Target, a VCBS repeat-containing protein from the Telluria group (possibly one domain of it): MHFPVIGALRIMDKRGEHLLVLTRNADLSPSRPKSPRIEHIDLVAYYYDRREGGWTTTWTIRDSVDCPGLDAAADFFTAAVSFTDLNGDGRAEVTVPYRLFCGGGIEPSTVKVILRDGATKLAIRGESTVRLPGEEPFGGEHRYDKALLQPANATFKRHLDQIWLKVSVDTRR
Starting binder, a nanobody: QVQLVESGGGLVQAGGSLRLSCAASGSITDFFYQGWYRQAPGKQRELVAAISSNGKTIYADSVKGRFTLSRDNAKNTVYLQMNSLKPEDTAVYYCNVNGDSNYWGQGTQVTVSS

Predicted structure:
Amino acid sequence: MHFPVIGALRIMDKRGEHLLVLTRNADLSPSRPKSPRIEHIDLVAYYYDRREGGWTTTWTIRDSVDCPGLDAAADFFTAAVSFTDLNGDGRAEVTVPYRLFCGGGIEPSTVKVILRDGATKLAIRGESTVRLPGEEPFGGEHRYDKALLQPANATFKRHLDQIWLKVSVDTRR
Amino acid sequence: QVQLVESGGGLVQAGGSLRLSCAASGSITDFFYQGWYRQAPGKQRELVAAISSNGKTIYADSVKGRFTLSRDNAKNTVYLQMNSLKPEDTAVYYCNVNGDSNYWGQGTQVTVSS
Repeated sequence: MHFPVIGALRIMDKRGEHLLVLTRNADLSPSRPKSPRIEHIDLVAYYYDRREGGWTTTWTIRDSVDCPGLDAAADFFTAAVSFTDLNGDGRAEVTVPYRLFCGGGIEPSTVKVILRDGATKLAIRGESTVRLPGEEPFGGEHRYDKALLQPANATFKRHLDQIWLKVSVDTRR
Repeated sequence: QVQLVESGGGLVQAGGSLRLSCAASGSITDFFYQGWYRQAPGKQRELVAAISSNGKTIYADSVKGRFTLSRDNAKNTVYLQMNSLKPEDTAVYYCNVNGDSNYWGQGTQVTVSS
């Protein structure tokens, strides 16, 4: 079972062939005369290993937004997805940046930059910086998963910082 | 895991004032913004005001100059001071915390009589 596919990326590493499938599904509740519409969006990234005759799910990244009475949005930053071998072990680290939004105006989005290296998961989590014409920027706070601050993960942290810079500014018209 | 408790709503005459409070009953470790939304019957929920963890505030145009949002960092509580209230401010007011996860309060009714 798959939600609508919005991107697919194939890679090869020393462990073989892999497929990253990015999906998004939006559900709307029926409007009622005295109730607001409730928007719900799921983002799911599936990572598959190629096996004999098929694909086996290795891991997923799943997130969602519930948006009672407001407008929802959720997107992967597909152009900023990366595949690296930063620790030299021949297994690709996969970095998946995405955003979630529930609002009606000038609110920041939630932005997450998730790195997977097998069972290991490391993230930057924060809010976009919103730039409006003639206004001072708002938002832009972010934090690191504690493990990213360890010296052994410094190369991972530098990589995630670069991706954060690419995806975290939201210039509004 | 985190529960938001609103208080301070009620009935007030036009031109009057109310102060809403939103206290978190738990640890908010990934908080970026806290604020207030409101929803009148038959209308969409709308942002009223938000305050970032560094103290910067934003306001809906309809409340600028009348409402003031502040945060007590030690108590993890936001306050909305509502002055010069109008009947069109009548709504259920919802506390919201934005962070790694989004949390919503149950709402507090504000009714402004003419």

Numbering ran sequentially along each chain. Structures and outcomes alike were computed, not measured: a model judged each predicted interface, and whether any of these designs really binds is unknown.

The modelled site on the target mixed charge with grease. Acidic residues (E107, E127, E141) sat among basic ones (K112, R125, R143), with hydrophobic surface at P68, L70, P108 and F138. In the starting binder, CDR1 placed F32 against R125, G126, E127 and R143, and Y33 against P108. CDR2 covered F138 with S52, K56 and I58, while N54 hydrogen-bonded to E141. In CDR3, D100 formed salt bridges with K112 and R125. Framework residues Y37, R45, L47 and W104 covered P68, G69, L70 and E107. This design was the first baseline.

The first variant carried two mutations, T29D in CDR1 and I58P in CDR2. T29 had only brushed R143 of the target, while I58 had rested against F138. The calculation saw essentially no change, and the baseline stayed. D29 gained a backbone hydrogen bond to R143, but P58 had no steady contact and S52 lost F138. Small gains and losses may have offset each other.

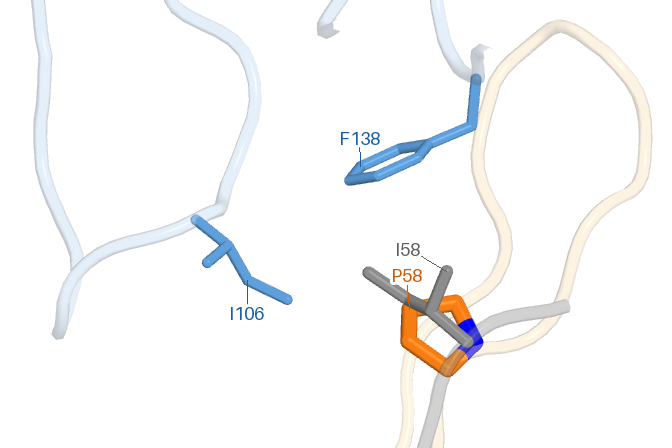
Close-up of I58P near target residues I106 and F138, with the old side chain gray, the new one orange and the target blue. In every panel, a dashed line is a polar contact in that particular model; the text counts only contacts that most of the models share.

Next came K56E in CDR2 with G99R in CDR3. K56 had touched F138 and its side chain had hydrogen-bonded to the backbone of P137; G99 had grazed T110. The predicted effect was strongly negative, and the pair was dropped. The model could not settle on a trustworthy placement, so there were no contacts to interpret. Either charge change might have been responsible, and the pair could not say which.

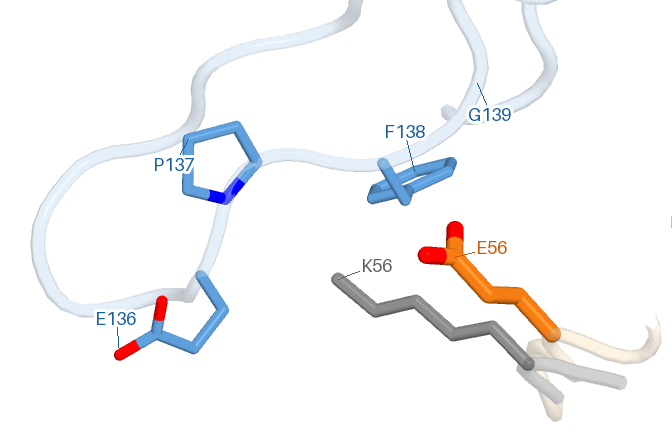
Close-up of K56E with target residues E136, P137, F138 and G139.

K56S then replaced the same lysine with a small polar side chain. Predicted affinity was about level with the baseline, which was kept. S56 still touched F138 but lost the hydrogen bond to P137, suggesting that this bond had contributed little.

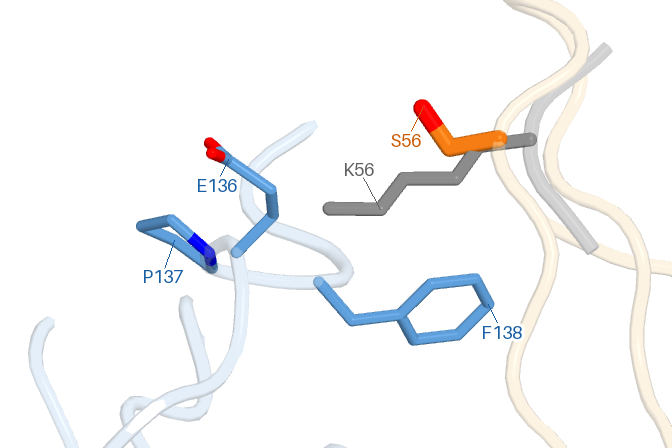
Close-up of K56S with target residues E136, P137 and F138.

K56W put a large aromatic ring at that position instead. The modelled interface improved by a large margin, and K56W became part of the new baseline. W56 lay against P108, E127, F138 and G139 and hydrogen-bonded to E127, although S52 lost F138. The likely reason was size: the broad ring covered hydrophobic surface that lysine had left mostly bare.

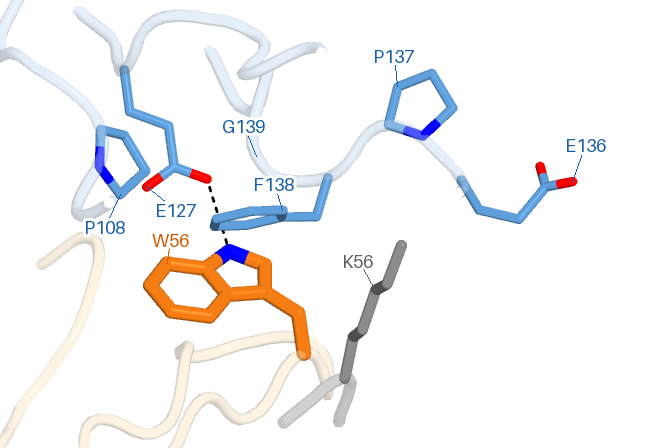
Close-up of K56W with target residues P108, E127, E136, P137, F138 and G139.

The following variant combined Y33R in CDR1 with W56S in CDR2. In the W56 baseline, Y33 had touched E107 and P108, while W56 had made the contacts just described. The pair was favored by the calculation, a plain further gain, and was carried forward. The new baseline thus differed from the starting binder by Y33R and K56S. R33 formed a salt bridge with E127 and reached P108 and F138; S56 kept only F138, and S52 regained it. Since K56S alone had changed little in the starting binder, the gain over that binder could be traced to R33, probably through its charge pairing with E127.

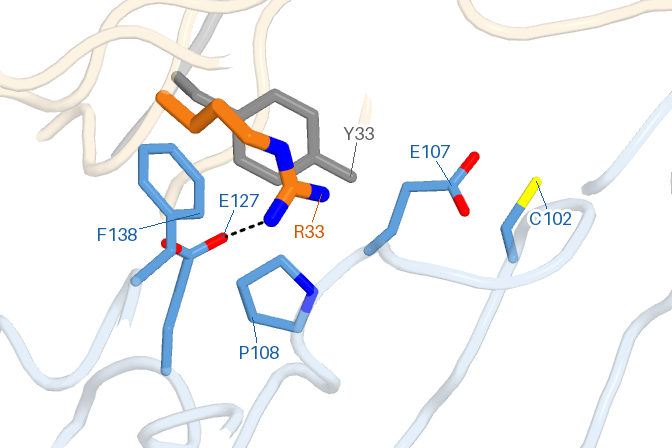
Close-up of Y33R with target residues C102, E107, P108, E127 and F138.

N102H tested CDR3, where the N102 side chain had hydrogen-bonded to the backbone of D66. The predicted effect was close to nil, and the baseline stood. H102 hydrogen-bonded to T110 instead, so one polar contact had apparently replaced another.

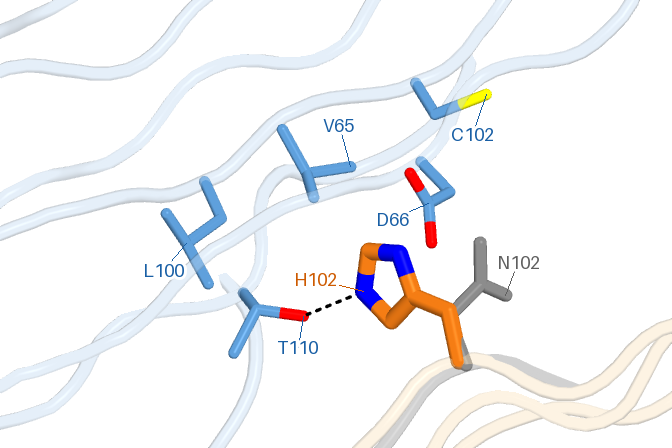
Close-up of N102H with target residues V65, D66, L100, C102 and T110.

D100N removed a negative charge while barely changing size. D100 had held salt bridges with K112 and R125, plus a backbone hydrogen bond to K112. The mutation was predicted to impair binding, and was not kept. N100 made only slight contact with the two basic residues, which fitted a loss of charge pairing.

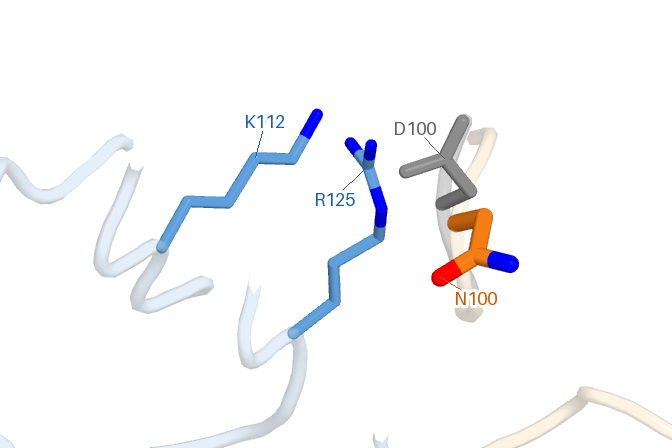
Close-up of D100N with target residues K112 and R125.

In CDR1, F32L exchanged an aromatic side chain for a smaller aliphatic one. F32 had by then spread over R125, G126, E127, E141, H142 and R143. Predicted affinity decreased, and F32 stayed. L32 kept G126, E127 and E141 but lost R125, H142 and R143, as expected if the ring's size had been doing useful work.

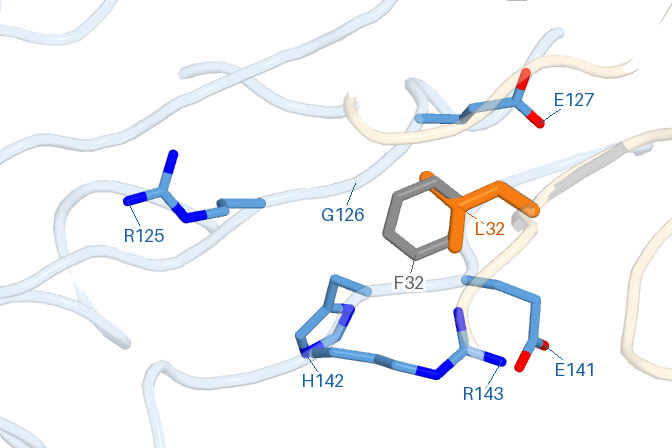
Close-up of F32L with target residues R125, G126, E127, E141, H142 and R143.

N54S in CDR2 and N98K in CDR3 were then tried together. N54 had touched and hydrogen-bonded to E141; N98 had only grazed E127. The pair was disfavored by the calculation, and the baseline was unchanged. S54 kept its hydrogen bond to E141, and K98 gained one to T110, but F31 lost its backbone hydrogen bond to R143 and F32 lost R125 and H142. The weakened CDR1 contacts may have mattered, though the pair did not show which mutation was to blame.

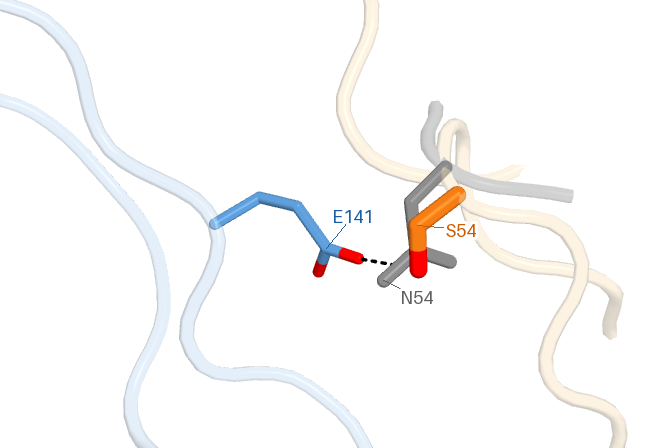
Close-up of N54S with target residue E141.

Two CDR1 mutations followed, F32D and R33M. F32 was the broad aromatic contact, and R33 held the salt bridge with E127 while touching P108 and F138. The modelled interface deteriorated sharply, and neither mutation was kept. The binder settled in a different pose: D32 had no steady contact with the target, and M33 lay against A8 and R10. Losing both an aromatic surface and a positive charge probably removed much of what had held the original pose, but the two effects could not be separated.

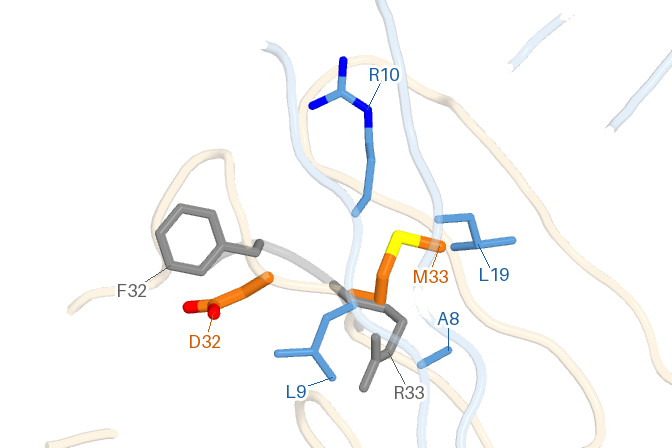
Close-up of R33M and F32D near target residues A8, L9, R10 and L19, with the old binder laid onto the new pose.

D30E lengthened an acidic side chain in CDR1. D30 had used its backbone to hydrogen-bond to R143. The calculation registered no real difference, so D30 remained. E30 kept the backbone bond and its side chain also touched R143, while Q44 lost its contacts with R37. The added contact brought no predicted benefit.

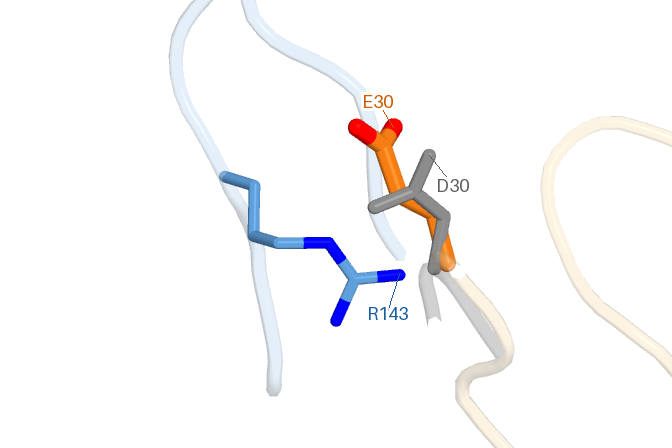
Close-up of D30E with target residue R143.

D30G was paired with N98K. As before, D30 offered a backbone hydrogen bond to R143 and N98 a faint contact with E127. The predicted effect was negative, and the baseline held. G30 preserved the backbone bond and K98 again hydrogen-bonded to T110, but F32 lost R125 and R45 lost P68. N98K had now appeared in two weakened variants, each time with a companion.

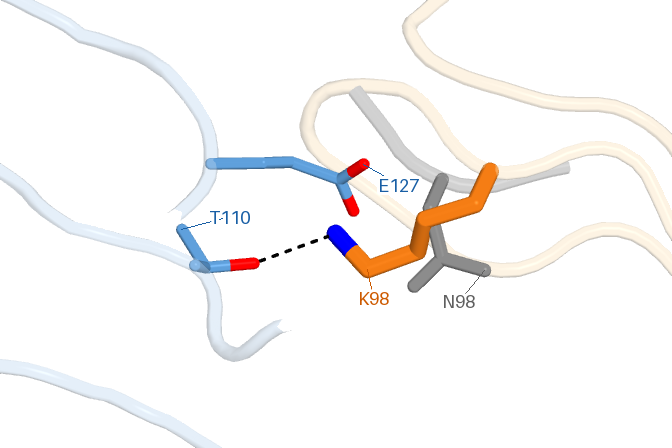
Close-up of N98K with target residues T110 and E127.

S52E and T57R placed opposite charges in CDR2. S52 had touched F138, and T57 had only skimmed it. The pair was predicted to impair binding severely and was rejected. E52 sat close to E127, a like charge, while R57 found no steady contact; R33 also lost P108 and F138. Repulsion between the two acids was a plausible cause, although the effect of T57R was not isolated.

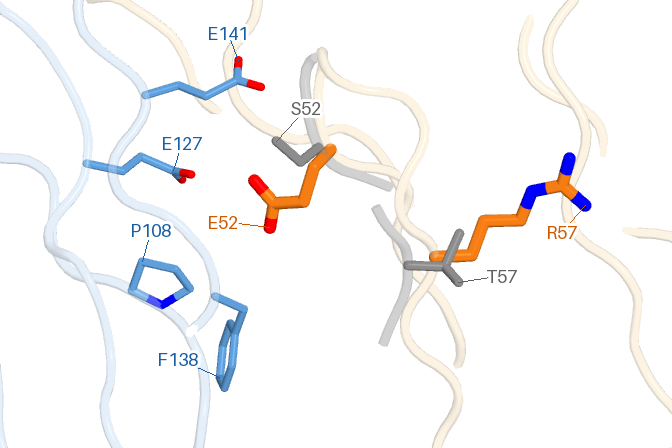
Close-up of S52E and T57R with target residues P108, E127, F138 and E141.

N54S returned, this time alone, at the position where N54 had touched and hydrogen-bonded to E141. Predicted affinity was essentially unchanged, and N54 was retained. S54 hydrogen-bonded to E141 through both side chain and backbone, and S52 and S53 joined in. A small hydroxyl evidently served about as well here. The result also shifted suspicion for the earlier N54S and N98K loss onto N98K.

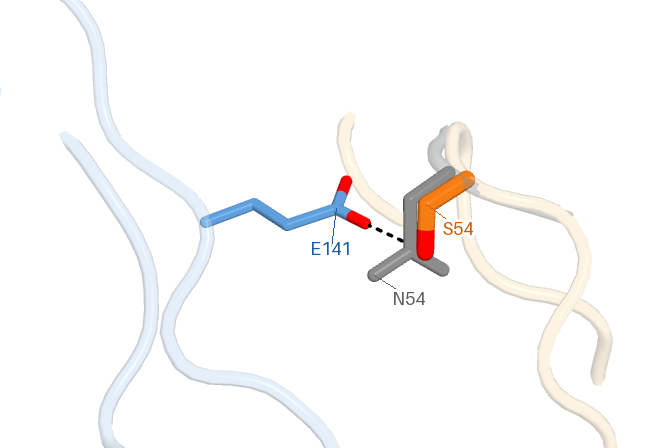
Close-up of N54S, made alone, with target residue E141.

I58L swapped one aliphatic side chain for another where I58 had rested against F138. The modelled interface neither improved nor deteriorated appreciably, and I58 stayed. L58 touched I106 as well as F138, while Q44 lost R37 and N102 lost its bond to D66. Similar size and greasiness probably explained the tolerance.

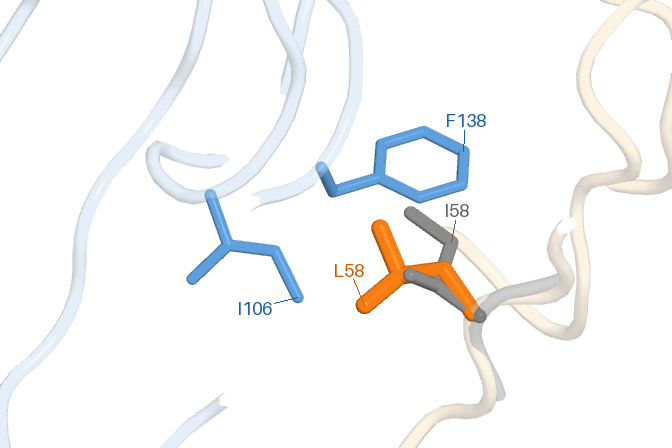
Close-up of I58L with target residues I106 and F138.

T57S trimmed a side chain that had only skimmed F138. The calculation was indifferent, and the baseline carried on. S57 made the same faint contact, so little had been at stake.

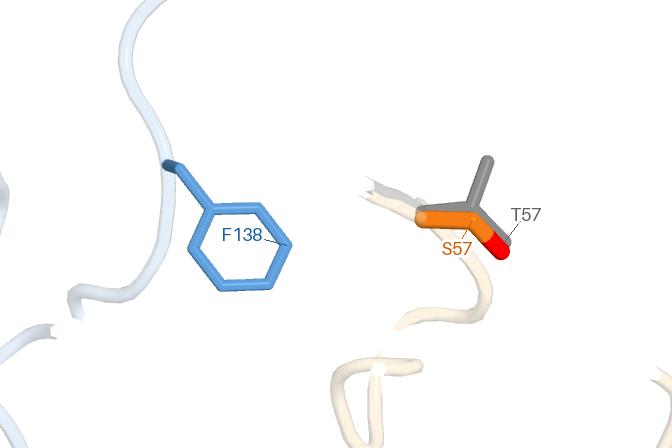
Close-up of T57S with target residue F138.

G99D introduced an acid into CDR3, where G99 had grazed T110. The predicted effect was again near zero, and G99 was kept. D99 formed a salt bridge with R143, but F31 lost its backbone hydrogen bond to that residue and Q44 lost R37. The new charge pair may simply have paid for lost contacts.

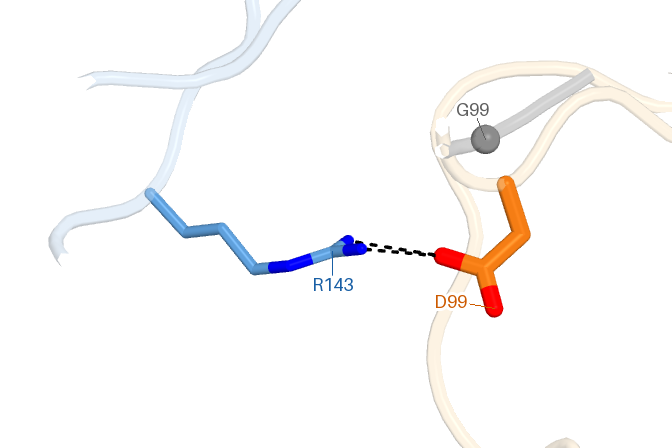
Close-up of G99D with target residue R143.

The overall best was therefore the starting binder with Y33R and K56S, predicted to be far better than where it began, with a confident modelled interface.
Final binder: QVQLVESGGGLVQAGGSLRLSCAASGSITDFFRQGWYRQAPGKQRELVAAISSNGSTIYADSVKGRFTLSRDNAKNTVYLQMNSLKPEDTAVYYCNVNGDSNYWGQGTQVTVSS

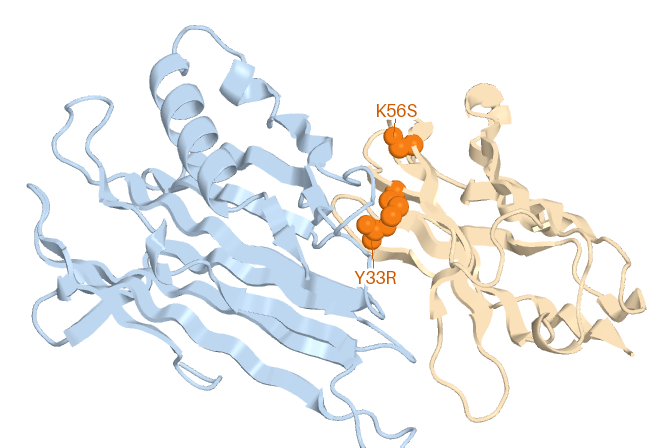
The whole final complex, with the target pale blue, the binder pale orange and the side chains that differ from the start shown as orange spheres.

For this target, the predictions favor a binder that matches the site's charges and covers its hydrophobic patches. Position 33 wants a positive side chain facing E127, with enough reach to touch P108 and F138. Position 32 wants a large aromatic; leucine was predicted to be weaker, and aspartate fared badly alongside R33M. Position 100 wants a true acid between K112 and R125, since the neutral asparagine cost predicted affinity.

Position 56 depends on its surroundings. Tryptophan helped greatly beside Y33, while serine was enough once R33 was present; tryptophan with R33 was never tried. Position 54 needs only a small polar group for E141, and position 58 accepts isoleucine or leucine against F138. Changes at 57, 99 and 102 can be neutral, and the contact between Q44 and R37 seems dispensable, as it vanished in several variants at no predicted cost.

The main things to avoid are new acids in CDR2 near the target's own acidic residues, though both S52E and K56E were tested only with partners. Lysine at 98 is also best avoided: adding it to the neutral N54S brought a predicted loss that its contact with T110 does not explain. More broadly, a new hydrogen bond or salt bridge was no guarantee of a predicted gain, especially when neighboring contacts were lost.